Mutational Analysis of a Minibinder Directed at Peptidase M52

The target is Peptidase M52 from Micromonosporaceae.

Target sequence: MDGRRVVIGLGNEYRRDDAFGLRVLGELADRQAYDSRLRGVDLRISDGEPTRLLDAWAGAGLAVVIDVADAGGRRPGEWTERDLPDGAELSGAAAASGHAIGLGTTLALGRALGRLPDRLVALVTFADQFGFGTELSVPVAAAVQPVVDRVCALVGTR

Starting binder sequence: VEEVEEEVDDDGRYFRYRYVAEASNGSRLYVDISFPGDVDEDARTAAMAFIRRIIRRWRALQRR

A model of the two together, with the target as the first chain:
Amino acid sequence: MDGRRVVIGLGNEYRRDDAFGLRVLGELADRQAYDSRLRGVDLRISDGEPTRLLDAWAGAGLAVVIDVADAGGRRPGEWTERDLPDGAELSGAAAASGHAIGLGTTLALGRALGRLPDRLVALVTFADQFGFGTELSVPVAAAVQPVVDRVCALVGTR
Amino acid sequence: VEEVEEEVDDDGRYFRYRYVAEASNGSRLYVDISFPGDVDEDARTAAMAFIRRIIRRWRALQRR
Repeated sequence: MDGRRVVIGLGNEYRRDDAFGLRVLGELADRQAYDSRLRGVDLRISDGEPTRLLDAWAGAGLAVVIDVADAGGRRPGEWTERDLPDGAELSGAAAASGHAIGLGTTLALGRALGRLPDRLVALVTFADQFGFGTELSVPVAAAVQPVVDRVCALVGTR
Repeated sequence: VEEVEEEVDDDGRYFRYRYVAEASNGSRLYVDISFPGDVDEDARTAAMAFIRRIIRRWRALQRR
């Protein structure tokens, strides 16, 4: 298995806070020429369609997935990190991401098909503005740089 | 490689946009997204402008 590192930004640019993963991916794309930790990393923007997501992360040494979830009772702009070793299931907000098919469903399918990365890390930011529009809400926009910084740290770790 | 498709299926019309590029140092940028047919045309246009700007900037920076 090669040590491929992939970072996947999930979302839809036309659904306000659902664009969070794409905004983080855009910042990473801008940094990649200047930050040696990102050298050789695969950057992927995806709408979360399961077969394409499986293709993106299968066989990778590290996959980092950036997504957003309905805040529920959490404060918008808060975010969590879930290190999802082989066999683990997503629960709570990450399983209920704002996409048509949840990240947890795709992970379960990948497990059943033997199509998982060696390590999967989910960075999930909580949000509550999913109407049509392109603007992130203020608290969700504020989480972009911290999550970008965390991705760079994760892909830079041996 | 850039591909734009408009398709009609059981759920109605949709557009798919795909882009793949690889830099000489092995870095890759992938885009594979779809827009349902009920997405407002102005919103789709703005979203594509955002995506293409990411691609254009990435390509320019990788050449440095």

All structures and mutational effects described here come from computation and scoring of the interface, not from experiment.

The first design changes binder Asn25 to His, Tyr30 to Leu, Ala46 to Gly and Phe50 to Trp, and is inferior to the starting binder by the score. On the binder's helix, Trp50 retains the contacts with target Glu13, Leu22 and Arg23 and adds target Gly26, while Gly46 loses a marginal contact with target Thr134. On the third strand, Leu30 preserves the backbone pairing with target Leu43 and Ile45 but leaves target Asp42. His25, like the asparagine, rests against target Arg39. No single mutation can be blamed, and the starting binder remains the current lead.

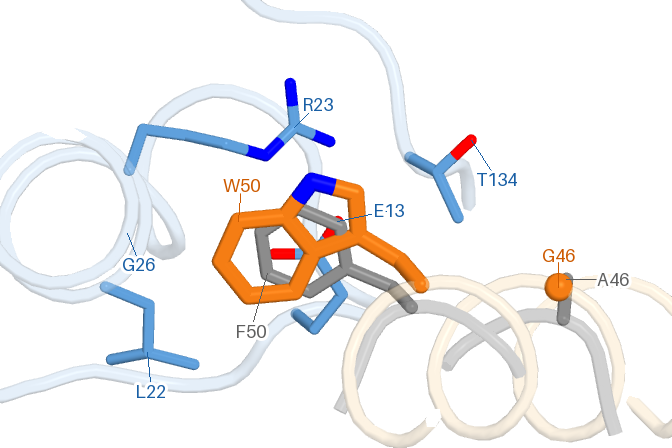
Phe50 to Trp and Ala46 to Gly beside target Glu13, Leu22, Arg23, Gly26 and Thr134, with old side chains in gray, new ones in orange and target residues in blue. Only one of the repeated predictions is pictured each time, with dashes for its possible hydrogen bonds; a bond that most other predictions lack is treated as absent in the text.

Combining Ile33 to Gly, Ser34 to Tyr, Phe50 to Tyr and Gln62 to Ser is predicted to destabilize the complex severely. In the lead, Ile33 lies against target Ser46 and the Ser34 backbone hydrogen bonds to target Asp47. The variant cannot be placed reliably, so its contacts are unknown, although a flexible glycine may weaken the strand that pairs with the target.

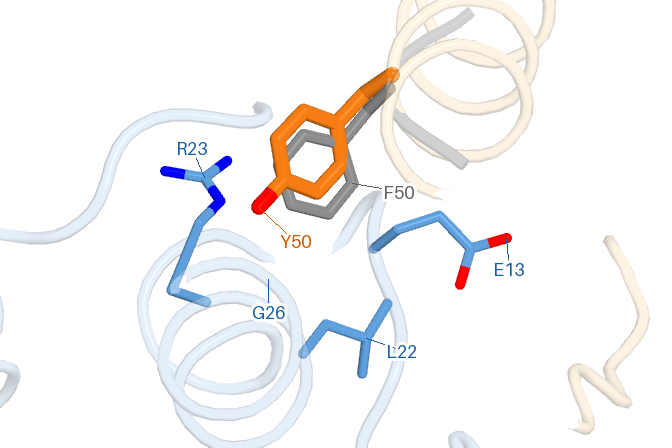
Phe50 to Tyr with target Glu13, Leu22, Arg23 and Gly26.

The next design, with Ser34 to Thr, Ala43 to Leu, Ala47 to Ser and Phe50 to Trp, is predicted to stabilize the complex. Where the helix's Ala43 only grazes target Tyr14, the longer leucine reaches target Tyr14, Phe132 and Gly133. Ser47 stays against target Glu13 and adds a hydrogen bond to it. Trp50 keeps the phenylalanine's partners, and Thr34 loses the bond to target Asp47. The added contacts suggest positions 43 and 47 as contributors, though neither is tested alone. All four mutations enter the current lead.

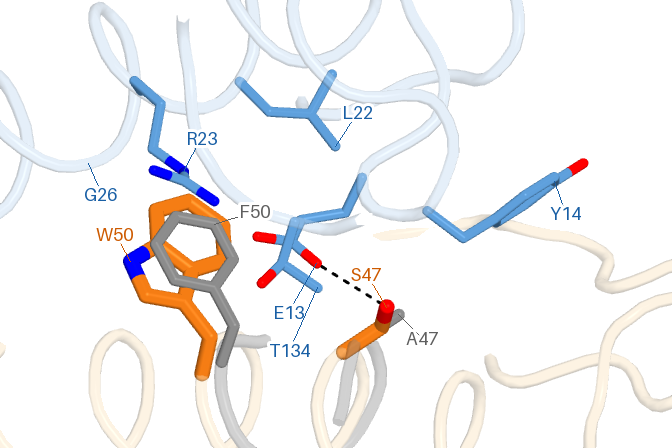
Phe50 to Trp and Ala47 to Ser with target Glu13, Tyr14, Leu22 and Arg23.

Mutating Leu29 to Trp, Val31 to Met and Trp50 to Gln gives a far inferior score, and no dependable model of the complex emerges. The lead's strand residues Leu29 and Val31 meet target Leu43 and Ile45, respectively. Enlarging both may crowd the paired strands, while glutamine removes the broad ring that covers target Leu22 and Arg23.

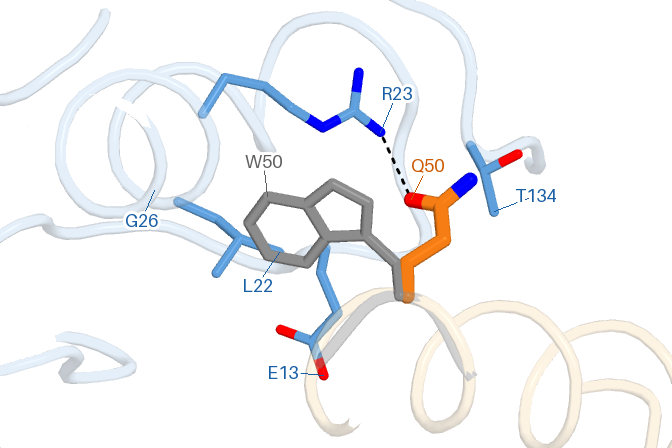
Trp50 to Gln with target Glu13, Leu22, Arg23, Gly26 and Thr134.

Binder Gly26 to His leaves the score essentially unchanged and is not retained. At the start of the third strand, glycine only skims target Gly40 and Asp42, and histidine only target Gly40, so the added ring finds no real partner.

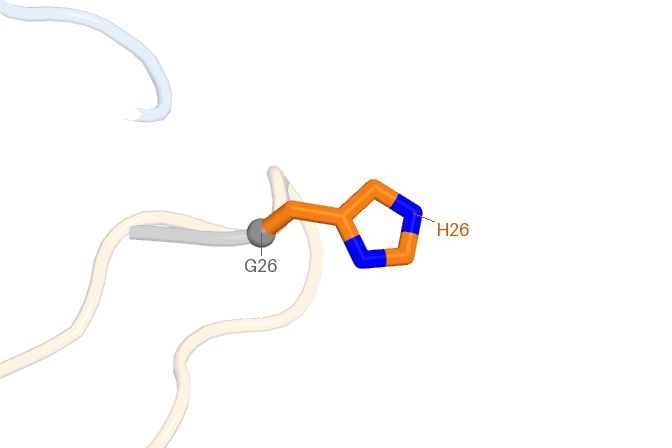
Binder Gly26 to His, with no target residue near enough to be drawn.

Val31 to Thr is predicted to destabilize the complex. Both side chains contact target Ile45 and have nearly the same shape. The likely cost is therefore chemical, since threonine puts a hydroxyl in place of a methyl group beside a hydrocarbon side chain that cannot hydrogen bond to it.

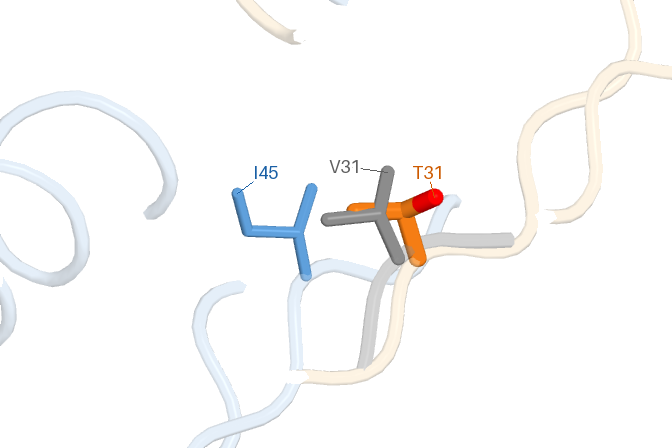
Val31 to Thr beside target Ile45.

Together, Asn25 to Glu, Arg57 to Lys and Gln62 to Phe are neutral by the score. Glu25, in a loop, gains a salt bridge with target Arg39, Lys57 preserves the one with target Asp30, and Phe62 settles against target Gln32 and Ala33, which glutamine hardly reaches. These additions apparently count for little, and the lead is unchanged.

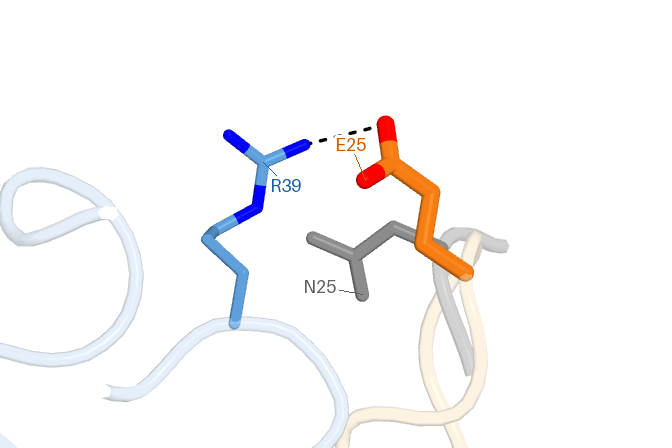
Asn25 to Glu beside target Arg39.

A design carrying Arg16 to Val, Pro36 to Gly, Ser47 to Lys and Arg64 to Met scores as inferior to the current lead. Val16 removes a positive charge near target Arg52, which should be favorable. However, Gly36 gives up the proline's contact with target Tyr14, Met64 loses the arginine's hold on target Ala33 and Tyr34, and Lys47 touches target Glu13 and Tyr14 without replacing the serine's hydrogen bond. These losses plausibly outweigh the relief of repulsion.

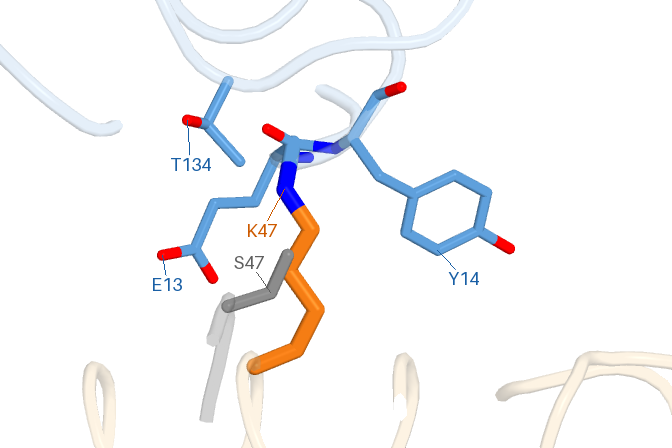
Ser47 to Lys with target Glu13, Tyr14 and Thr134.

Val31 to Phe is predicted to destabilize the complex greatly. The residue still meets target Ile45, so the contacts alone do not explain the result. Taken with the threonine variant, it suggests a site that needs a nonpolar side chain but has little room for a ring.

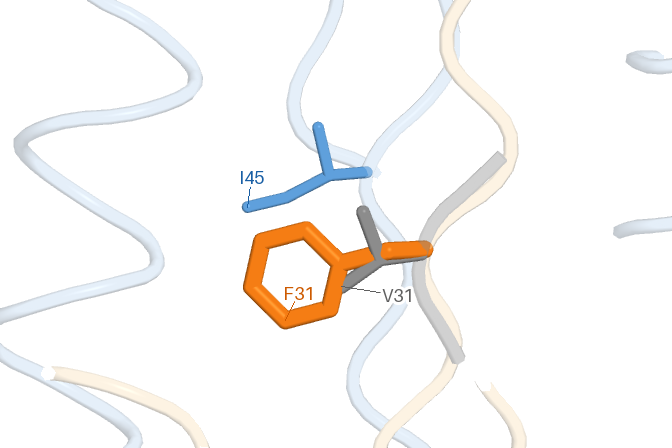
Val31 to Phe beside target Ile45.

Asp38 to Asn makes no appreciable difference to the score and is not carried forward. Either loop residue only brushes target Phe132, so the aspartate's charge seems unimportant.

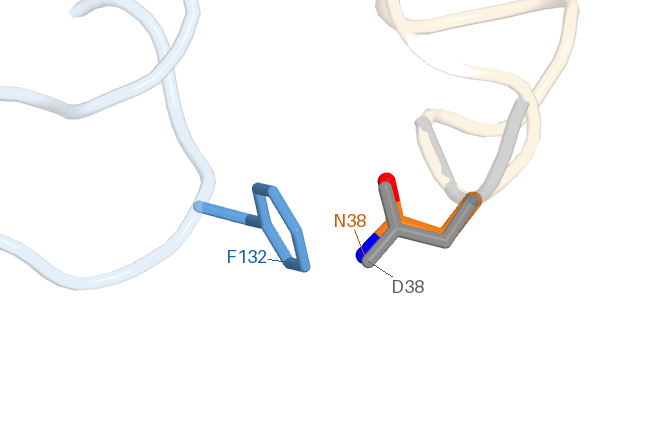
Asp38 to Asn beside target Phe132.

With Asp32 to Met, Asp38 to Pro and Arg57 to Lys, the design is far inferior by the score, and its placement is uncertain. Methionine cannot form the salt bridge that the strand's Asp32 makes with target Arg52, and proline may distort the loop. Lys57, already seen in a neutral design, is a less likely cause.

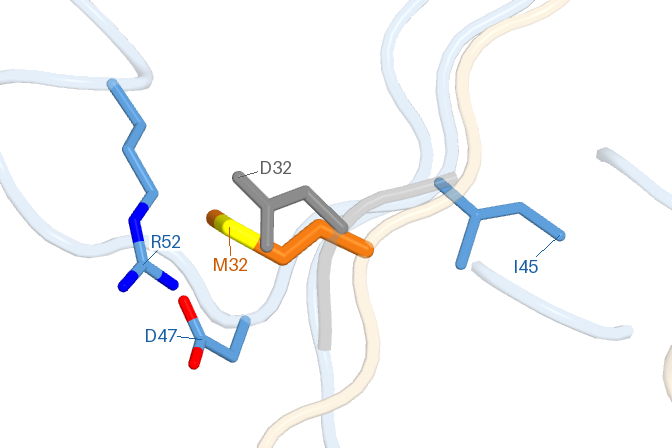
Asp32 to Met, laid onto the earlier design's pose, with target Ile45, Asp47 and Arg52.

The single mutation Ile33 to Gln is predicted to stabilize the complex. In the lead, isoleucine makes only glancing contact with target Ile45 and Asp47. Glutamine hydrogen bonds to the backbone of target Gly11 and Glu13 and lies against target Leu22 and Ile45. Its neighbors also gain backbone hydrogen bonds, Asp32 to target Asp47 and Thr34 to target Tyr14. The amide appears to satisfy polar groups in the target loop that a hydrocarbon cannot, and Gln33 joins the current lead.

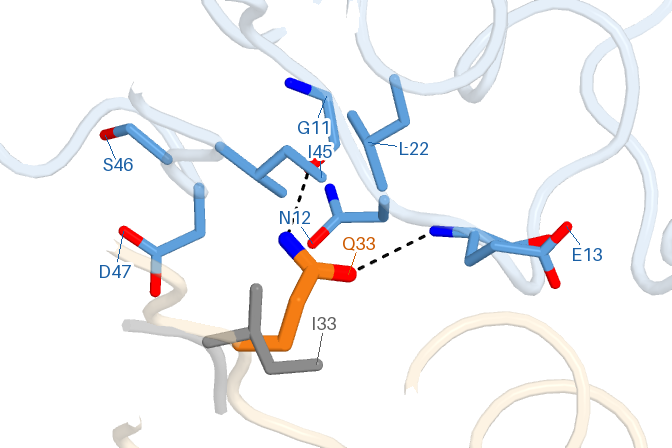
Ile33 to Gln with target Gly11, Glu13, Leu22, Ile45 and Asp47.

Changing Asp32 to Ala, Gln33 to His, Leu43 to Tyr and Gln62 to Lys in the binder is predicted to be strongly destabilizing. No reliable bound arrangement is found. The design removes the salt bridge to target Arg52, the amide that bonds to the target loop and the leucine beside target Tyr14, and any of these losses could contribute.

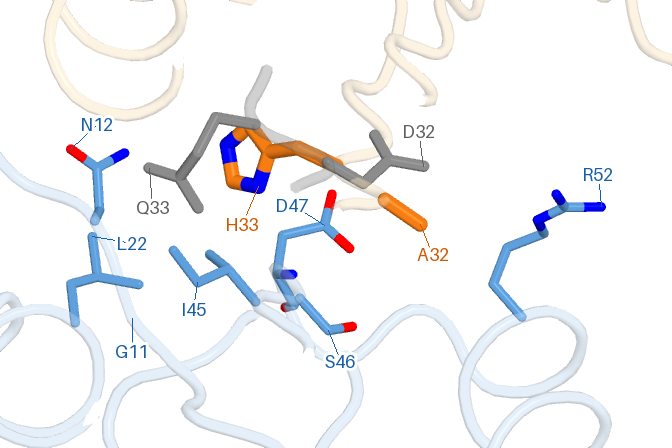
Gln33 to His and Asp32 to Ala with target Gly11, Leu22, Ile45, Asp47 and Arg52.

The combination of Tyr30 to Thr, Asp38 to Glu and Leu61 to Arg is superior by the score. Near the end of the helix, Leu61 simply rests on target Asp30, whereas arginine adds a salt bridge to it, a hydrogen bond to its backbone and contact with target Tyr34. The longer Glu38 reaches target Phe132. Threonine, well suited to strands, maintains the backbone pairing at position 30 and the contact with target Arg44. Arg61 shows the clearest chemical gain, but the effects are not separated, and all three pass into the current lead.

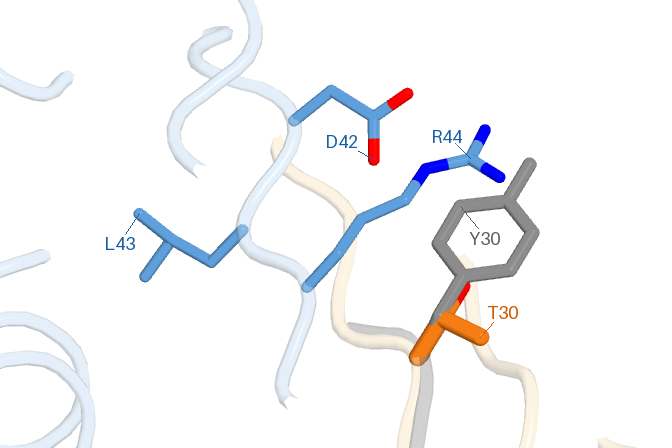
Tyr30 to Thr with target Asp42, Leu43 and Arg44.

Met48 to Leu has no evident effect on the predicted stability of the complex. Neither side chain at this helical position engages the target consistently, and methionine stays.

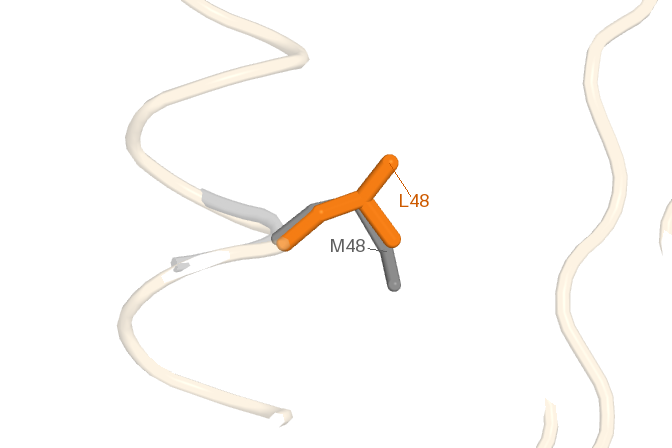
Met48 to Leu, with no target residue near enough to be drawn.

A design with Leu29 to Lys, Gln33 to Asn, Phe35 to Leu and Arg61 to Trp is far inferior by the score and yields no trustworthy binding geometry. Lysine may bring charge against target Leu43, and asparagine may be too short to reach target Gly11 and Glu13. The aromatic contact with target Tyr14 and one salt bridge to target Asp30 are also forfeited.

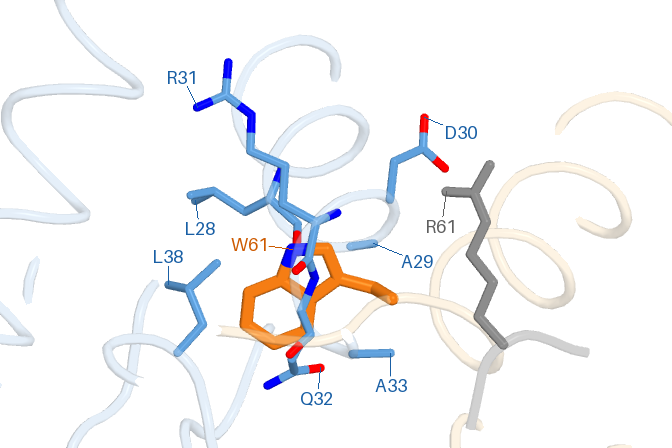
Arg61 to Trp, laid onto the earlier design's pose, with target Ala29, Asp30, Gln32 and Ala33.

Mutating binder Ser27 to Gly, Asp32 to Glu, Phe35 to Leu and Leu43 to Phe is predicted to destabilize the complex sharply. Glu32 keeps its backbone pairing but loses the salt bridge with target Arg52, suggesting that length matters as well as charge. Gly27 loses the hydrogen bond to target Gly40, and Phe43 no longer meets target Gly133, although Leu35 still touches target Tyr14. The unmutated Gln33 also loses its bond to target Glu13, so the damage may be cumulative.

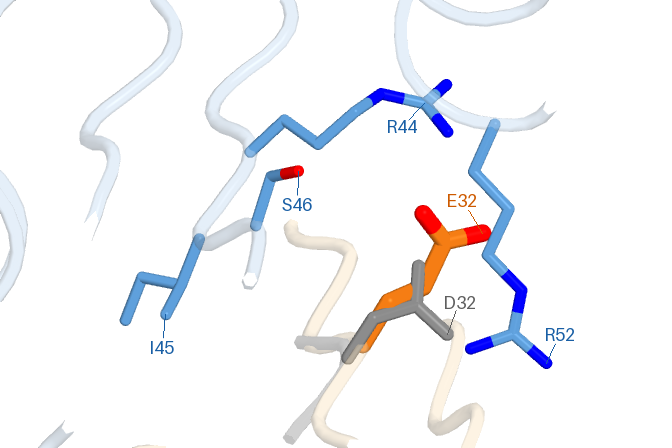
Asp32 to Glu with target Arg44, Ile45, Ser46 and Arg52.

Asn25 to Asp, Thr45 to Ala and Gln62 to His together score level with the current lead and are not adopted. Asp25 stays against target Arg39, and binder position 45 remains off the interface. His62 gains contact with target Gln32 and Ala33, as phenylalanine does, again without evident benefit.

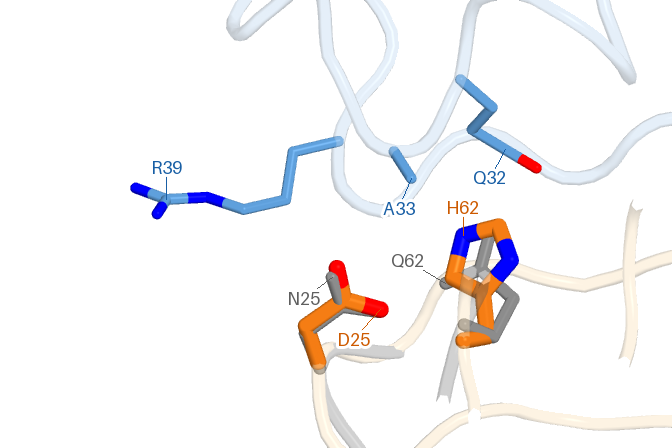
Gln62 to His and Asn25 to Asp with target Gln32, Ala33 and Arg39.

When Asn25 to Asp and Gln62 to His are instead joined by Arg59 to Val, the design is inferior by the score. The shared mutations make the same contacts as before, which points tentatively to Val59. Neither residue at that position has a lasting target contact, but valine is a poorer helix former than arginine and may weaken the binder's own fold.

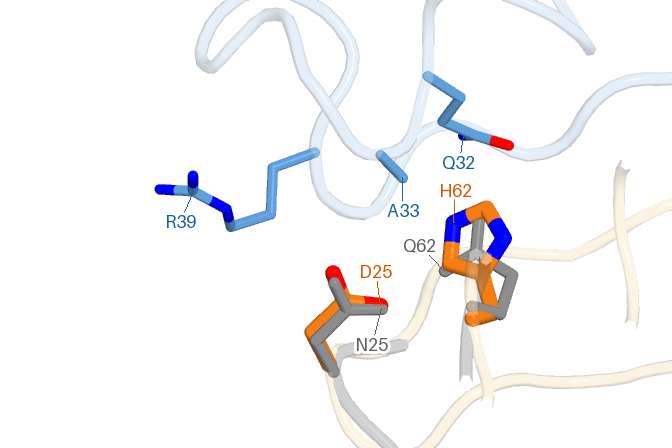
Asn25 to Asp and Gln62 to His beside target Gln32, Ala33 and Arg39.

The best design overall thus carries Thr30, Gln33, Thr34, Glu38, Leu43, Ser47, Trp50 and Arg61. It is far superior to the starting binder by the score, and its interface is predicted with confidence.

Final binder sequence: VEEVEEEVDDDGRYFRYRYVAEASNGSRLTVDQTFPGEVDEDLRTASMAWIRRIIRRWRARQRR

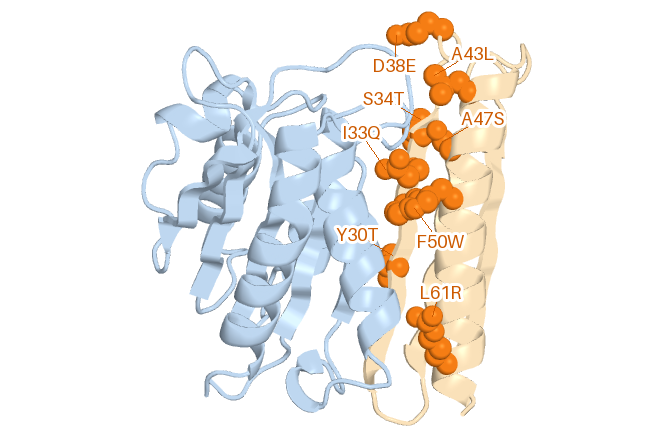
The whole final complex, with the target in pale blue, the binder in pale orange and side chains that differ from the start as orange spheres.

The predictions favor a binder whose strand pairs, through the backbone of positions 28, 30 and 32, with target Val41 to Asp47. Along that strand they favor nonpolar Leu29 against target Leu43, small nonpolar Val31 against target Ile45, and the short acid Asp32 opposite target Arg52. Gln33, which bonds to the backbone of target Gly11 and Glu13, is the one gain established by a single mutation. Binder Phe35, Pro36, Val39 and Leu43 supply a hydrophobic surface around target Tyr14. Further along the helix, the preferred pattern is a small hydrogen bond donor at 47 for target Glu13, an aromatic ring at 50 over target Leu22 and Arg23, Trp58 against target Ala29 and Gln32, and basic residues at 57 and 61 for target Asp30.

The predictions disfavor a polar or bulky residue at binder position 31. Less directly, because the evidence comes from combined mutations, they disfavor replacing Asp32 or Gln33 and introducing glycine at the interface. The substitutions examined at binder positions 25, 26, 48 and 62 offer little predicted benefit, even where they add contacts.